The target is the His-Xaa-Ser system protein HsxD from Pseudomonas: MSLSDTLVFDERLYDAQVLQKAAYRSINALTVDIVSDGGQLICALSSNIDVDEQSFLHAVQEFKKDALDYQLRHRLAIETLPIKNLILGLAFSKTGLTSE

The starting nanobody, numbered sequentially rather than by an antibody scheme: EVQLLESGGGEVQPGGSLRLSCAASGFTFSDSTMSWYRQAPGKQREWVSTIDDDGDTRYAESVKGRFTISRDNAKNTLYLQMSSLRAEDTAVYYCARLDPDSLGHPGIYRLVWGQGTLVTVKP

Predicted structure:
Amino acid sequence: MSLSDTLVFDERLYDAQVLQKAAYRSINALTVDIVSDGGQLICALSSNIDVDEQSFLHAVQEFKKDALDYQLRHRLAIETLPIKNLILGLAFSKTGLTSE
Amino acid sequence: EVQLLESGGGEVQPGGSLRLSCAASGFTFSDSTMSWYRQAPGKQREWVSTIDDDGDTRYAESVKGRFTISRDNAKNTLYLQMSSLRAEDTAVYYCARLDPDSLGHPGIYRLVWGQGTLVTVKP
Repeated sequence: MSLSDTLVFDERLYDAQVLQKAAYRSINALTVDIVSDGGQLICALSSNIDVDEQSFLHAVQEFKKDALDYQLRHRLAIETLPIKNLILGLAFSKTGLTSE
Repeated sequence: EVQLLESGGGEVQPGGSLRLSCAASGFTFSDSTMSWYRQAPGKQREWVSTIDDDGDTRYAESVKGRFTISRDNAKNTLYLQMSSLRAEDTAVYYCARLDPDSLGHPGIYRLVWGQGTLVTVKP
């Protein structure tokens, strides 16, 4: 008998690719099905064969922690990109080589 | 403490209508985002519709135009009006509340389910 849980992530705060990365890290303990509906990322989590209840609950907590960590890293990468592009634009404009 | 009790299921002919109800207790219903899900025999549970605390509604493409979610905060009751029913709508329908995650992080929820009510569309 497999154990299951359903988590919902707000798409305004979480990206599907982040949840996919978290699901892959848990592949030994969990099967995760991710569906985007109604502005929400709906994750159906099921225990893999021979995973007991304590291990399942632990894996669900690790999945949430991984999602939080990967989303923070994802958001930081997005937020720093405009500064990087500005720095490069300024460096090239002084040499007259920038076309953009 | 959270209790969700679905009712209103039954047998109906194709093209027919049913209204499902979900009596809610154990939480502040008016502040909650509520949803309907369904599970057909041999299939995974699937999302049907959501209504937030402000009354904004969303629907799965398969039911859009045929189903209407609504709420009565005075009665702590969630509704699903189903019309133009088809054989593929046969399923156990579950009322669900989006429960804030135990870690307290914004944007992560755990679904809390009711017992379900069976809807059968027979030819």

All structures and binding outcomes here are computed predictions, not experimental measurements.

Should you prioritize a binder with tyrosine 109 to tryptophan? No, predicted binding falls. In the binder's CDR3 loop, Tyr109 lies against the target's strand residue Val8, and their backbones share a hydrogen bond. With tryptophan, the binder cannot be placed reliably, perhaps because the larger ring does not fit.

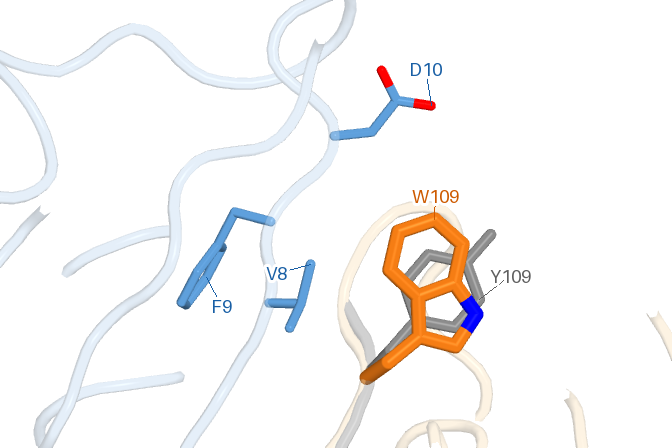
Tyrosine 109 to tryptophan near target Val8, Phe9 and Asp10, with the old side chain gray, the new one orange and target residues blue. In every panel, a dashed line is a polar contact in that particular model; some don't hold up in repeat predictions, and the text doesn't count them.

Weaker or stronger: the binder with glycine 107 to alanine? Much weaker, by prediction. Gly107 in CDR3 forms a backbone hydrogen bond with target Asp10, and the variant has no dependable binding position. This spot may need glycine's small size or its unusual backbone angles.

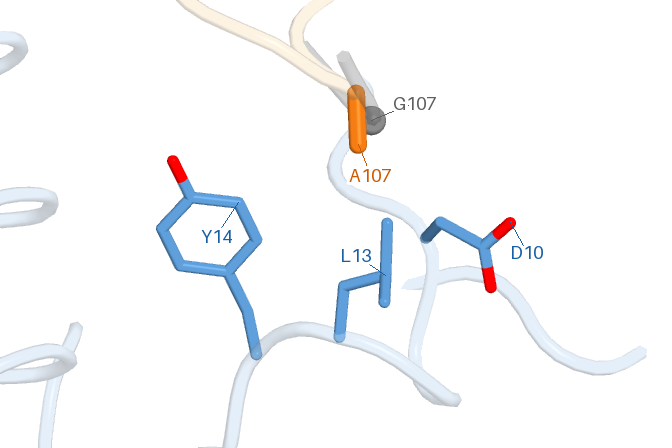
Glycine 107 to alanine near target Asp10, Leu13 and Tyr14.

What is the expected affinity change for aspartate 99 to glutamate plus proline 106 to arginine? An increase, making this variant the incumbent, the design on which further mutations are made. In CDR3, position 99 has no stable target contact either way. Pro106 only grazes target Leu13 and Tyr14, whereas Arg106 settles against Leu13, plausibly using its long hydrocarbon stem. Framework Trp47 loses contact with target Ile42. The arginine is a tempting explanation, but neither mutation is tested alone.

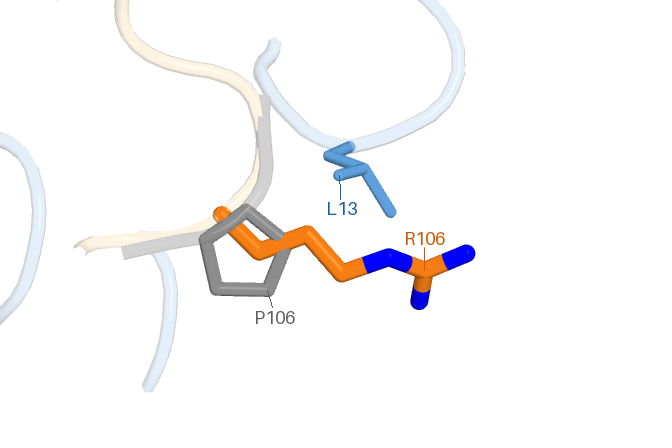
Proline 106 to arginine beside target Leu13.

Is arginine 58 to lysine worth prioritizing? No, modelled binding drops. In this incumbent, Arg58 in CDR2 just brushes target Gln40, while lysine makes no lasting contact. Both are positive, so arginine's reach or broader hydrogen-bonding tip may matter, though so faint a contact explains little.

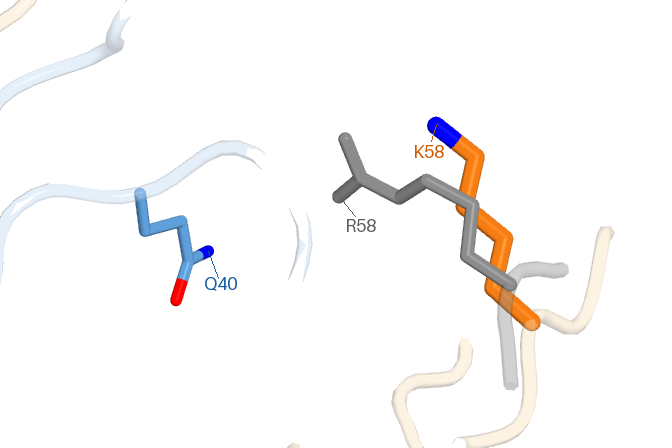
Arginine 58 to lysine near target Gln40.

Is the binder weaker or stronger with tyrosine 109 to leucine and arginine 110 to proline? It is predicted to be far weaker. The incumbent's Tyr109 pairs with target Val8, while its Arg110 rests on target Asp5 and Leu7, forming a salt bridge with the aspartate. The variant yields no trustworthy arrangement. Proline removes the charge and could distort the strand, but the two mutations' effects are not separated here.

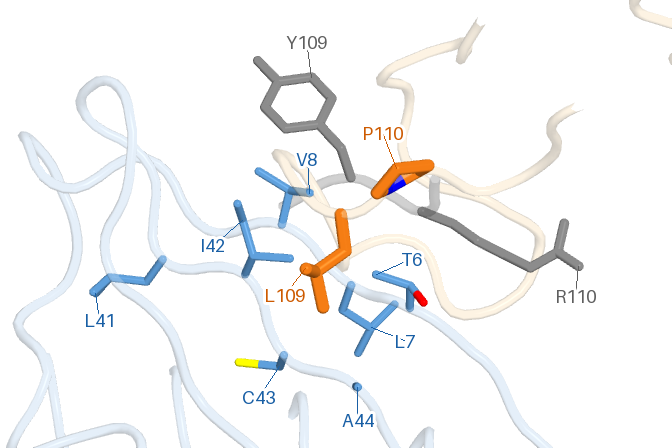
Tyrosine 109 to leucine and arginine 110 to proline, overlaid on the incumbent's pose near target Thr6, Leu7 and Val8.

What should happen to affinity with leucine 103 to tyrosine and tyrosine 109 to isoleucine? A large decrease is expected. Leu103 in CDR3 hardly reaches target Gln61, whereas Tyr109 sits on target Val8. That makes position 109 the likelier cause, but the variant's placement is too uncertain to read, and either mutation could contribute.

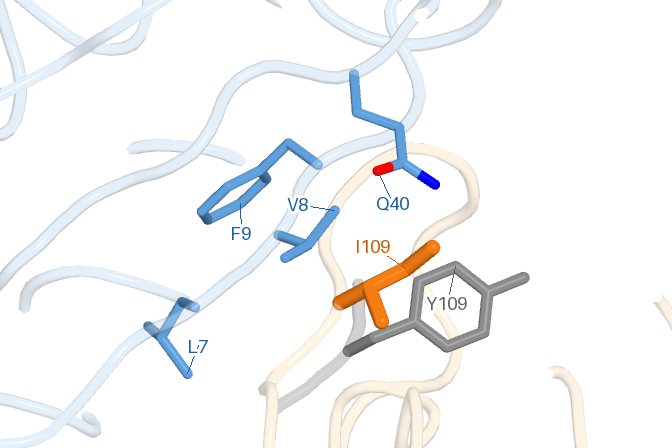
Tyrosine 109 to isoleucine, overlaid on the incumbent's pose near target Leu7, Val8, Phe9 and Gln40.

Should leucine 98 to isoleucine be a priority? No, predicted binding falls sharply. Leu98 in CDR3 only skims target Val8 and Gln40, yet the variant has no convincing fit. These contacts do not explain such a loss, though branching nearer the backbone might disturb the base of the loop.

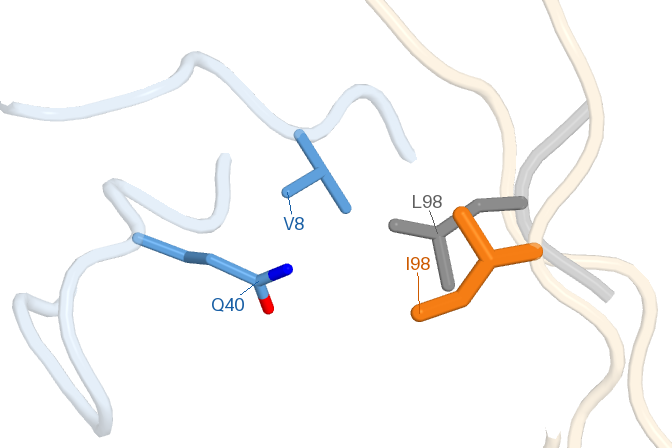
Leucine 98 to isoleucine near target Val8 and Gln40.

Weaker or stronger: tyrosine 109 to leucine on its own? Computed binding is far weaker. The pairing with target Val8 gives way to an uncertain placement, so this mutation is damaging even without a proline beside it. Being hydrophobic is apparently not enough here.

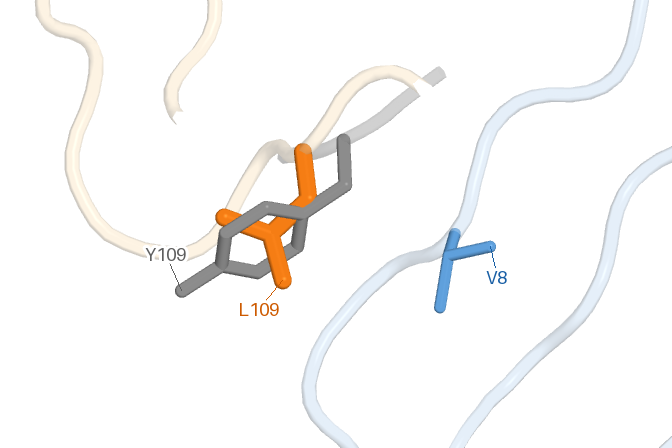
Tyrosine 109 to leucine beside target Val8.

What affinity change is expected from tyrosine 109 to phenylalanine? None to speak of, and the incumbent keeps its tyrosine. Phe109 preserves the backbone bond to target Val8 but loses the packing against it, while binder Trp47 regains target Ile42. A ring of similar shape seems adequate in this design, even without the hydroxyl.

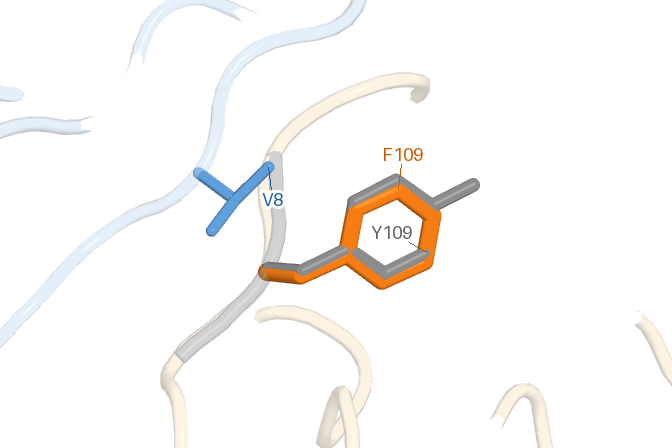
Tyrosine 109 to phenylalanine beside target Val8.

Would you prioritize arginine 58 to serine with aspartate 101 to tryptophan? Better not, as predicted binding declines. Asp101 in CDR3 forms a salt bridge with Lys64 on a target helix. The variant docks differently, with Trp101 against target Ala16, Gln20 and Ile34 and a backbone hydrogen bond to Gln20. Binder position 58 trades a glancing contact with target Gln40 for one with Arg25. New contacts need not add up to a better interface.

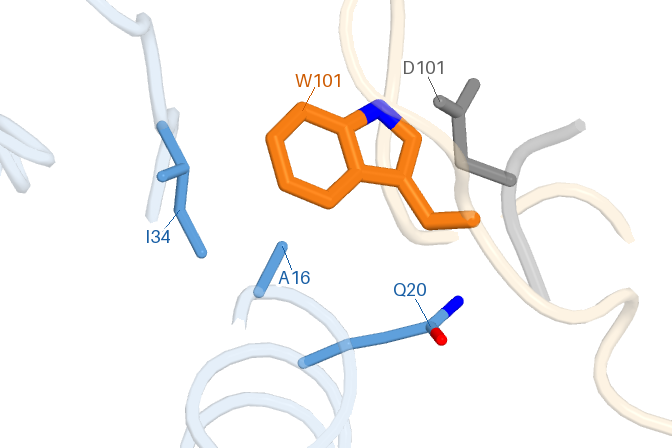
Aspartate 101 to tryptophan near target Ala16, Gln20 and Ile34, with the old binder overlaid on the new pose.

Does aspartate 54 to glycine make binding weaker or stronger? Far stronger, by prediction, and this variant becomes the incumbent. Neither residue at this CDR2 position holds a contact with the target. Elsewhere, binder Trp47 recovers target Ile42, and binder Arg58 now rests against target Gln40. The effect looks indirect: removing a charge or freeing the backbone may help neighboring residues settle.

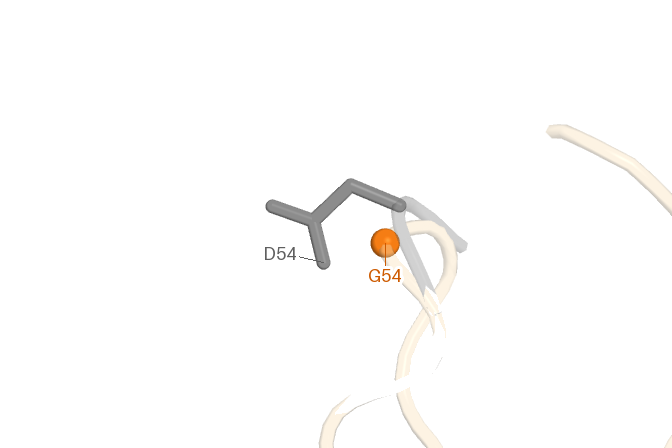
Aspartate 54 to glycine, with no target residue close enough to draw.

How is affinity expected to change with arginine 58 to serine and arginine 106 to leucine? A steep decrease is predicted. The incumbent's Arg58 lies against target Gly38 and Gln40 and hydrogen bonds to the Gly38 backbone, and the short serine keeps none of this. Leu106 exchanges target Leu13 for Leu68 and a backbone hydrogen bond to Tyr14, while binder Gln44 gains a bond to target Asp33. These gains apparently fail to compensate, especially as binder His105 and Tyr109 lose their packing against target Leu68 and Val8, respectively.

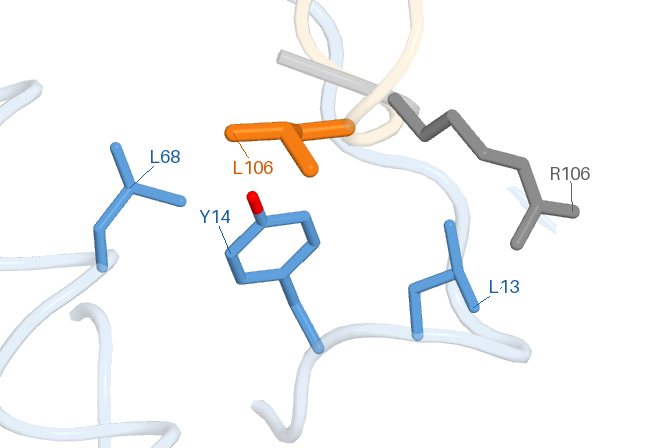
Arginine 106 to leucine near target Leu13, Tyr14 and Leu68.

With Gly54 in place, does tyrosine 109 to phenylalanine deserve priority? No, modelled binding falls. Again the backbone bond to target Val8 survives and the packing goes. This time binder Trp47 already touches target Ile42, so there may be no gain left to offset the loss. A mutation that is neutral in one design can be costly in another.

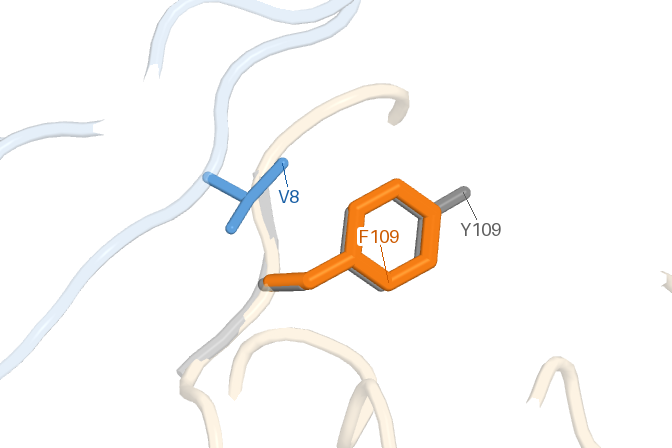
Tyrosine 109 to phenylalanine in the Gly54 design, beside target Val8.

Weaker or stronger: arginine 58 to glutamine with arginine 106 to glycine? Weaker, according to the prediction. Gln58 merely grazes target Gly38, losing arginine's hydrogen bond and its contact with Gln40. Gly106 has no side chain to lay against target Leu13, and only brushes it and Tyr14. Either loss could be responsible.

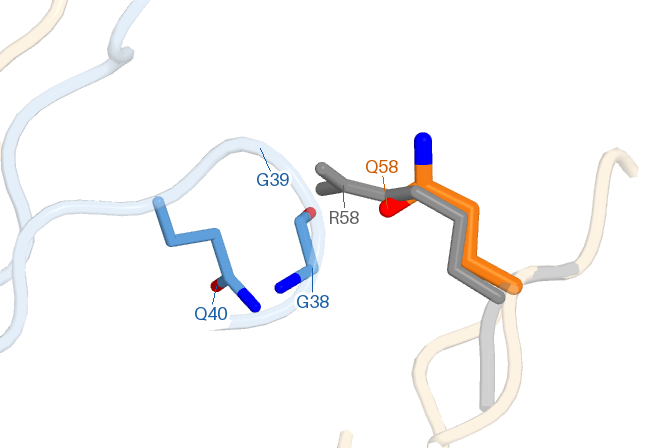
Arginine 58 to glutamine near target Gly38, Gly39 and Gln40.

What is the expected affinity change for isoleucine 108 to phenylalanine? A large decrease. Ile108 in CDR3 nestles among target Phe9, Tyr14 and Leu68, a hydrophobic patch where strand, loop and helix meet. No reliable complex emerges with phenylalanine, suggesting that its rigid ring is too bulky for the space.

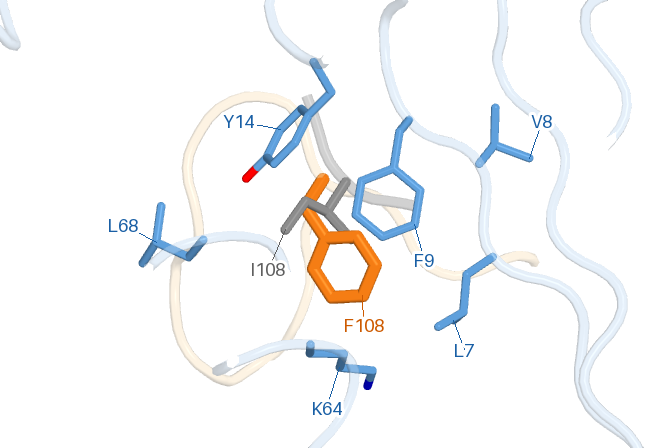
Isoleucine 108 to phenylalanine among target Phe9, Tyr14, Lys64 and Leu68.

Should you prioritize isoleucine 108 to valine with tyrosine 109 to alanine? No, computed binding falls. Val108 keeps target Phe9 but no longer reaches Tyr14 or Leu68, and Ala109 retains only the backbone bond to target Val8. The smaller side chains appear to preserve the strand pairing at the cost of packing, so a ring at 109 is not essential for docking.

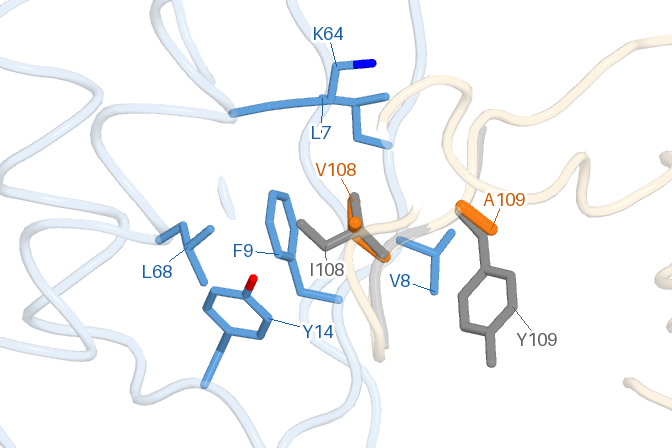
Isoleucine 108 to valine and tyrosine 109 to alanine near target Val8, Phe9, Tyr14 and Leu68.

Is binding weaker or stronger with glycine 107 to leucine and isoleucine 108 to leucine? Much weaker, as modelled. The incumbent uses these residues to bond with target Asp10 and fill the patch around Phe9, while the variant finds no clear position. Since even alanine is poorly tolerated at 107, leucine there could explain the loss, leaving the effect of Leu108 unknown.

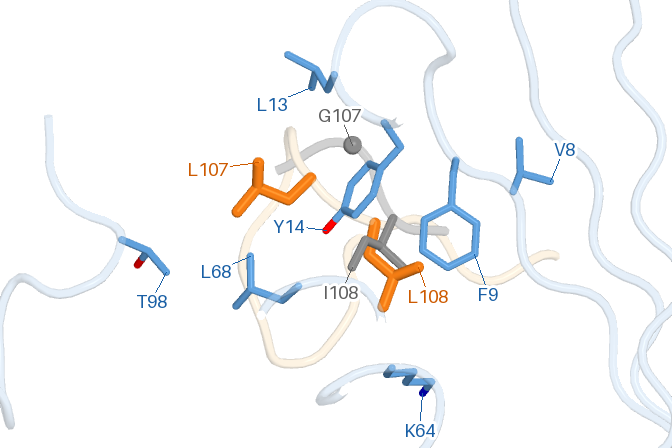
Glycine 107 to leucine and isoleucine 108 to leucine near target Phe9, Leu13, Tyr14 and Leu68.

The best design overall, predicted to bind far better than the start, carries aspartate 54 to glycine, aspartate 99 to glutamate and proline 106 to arginine: EVQLLESGGGEVQPGGSLRLSCAASGFTFSDSTMSWYRQAPGKQREWVSTIDDGGDTRYAESVKGRFTISRDNAKNTLYLQMSSLRAEDTAVYYCARLEPDSLGHRGIYRLVWGQGTLVTVKP

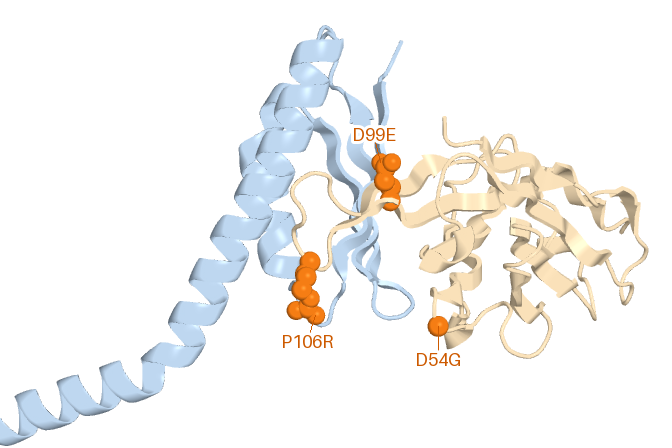
The final complex, with the target pale blue, the binder pale orange and side chains that differ from the start as orange spheres.

The predictions favor a binder whose CDR3 runs along the target's strand, with Gly107, Tyr109 and Leu111 making backbone hydrogen bonds to target Asp10, Val8 and Thr6. In this confidently modelled interface, the preferred residues are glycine at 107, isoleucine at 108 for the hydrophobic patch, and tyrosine at 109 to cover Val8. Binder Arg110 and Asp101 supply opposite charges for target Asp5 and Lys64, while binder His105 and Arg106 cover target Leu68 and Leu13. Framework aromatics extend the surface, with Tyr37 and Trp47 on target Ile42 and Trp113 on target Thr6.

In CDR2, the predictions favor a long arginine at 58 to reach the target's Gly38 backbone, and glycine at 54 despite its lack of direct contact. They argue against adding a side chain at 107, placing a bulky ring at 108, using tryptophan or a branched aliphatic residue at 109, shortening Arg58, or swapping Leu98 for isoleucine.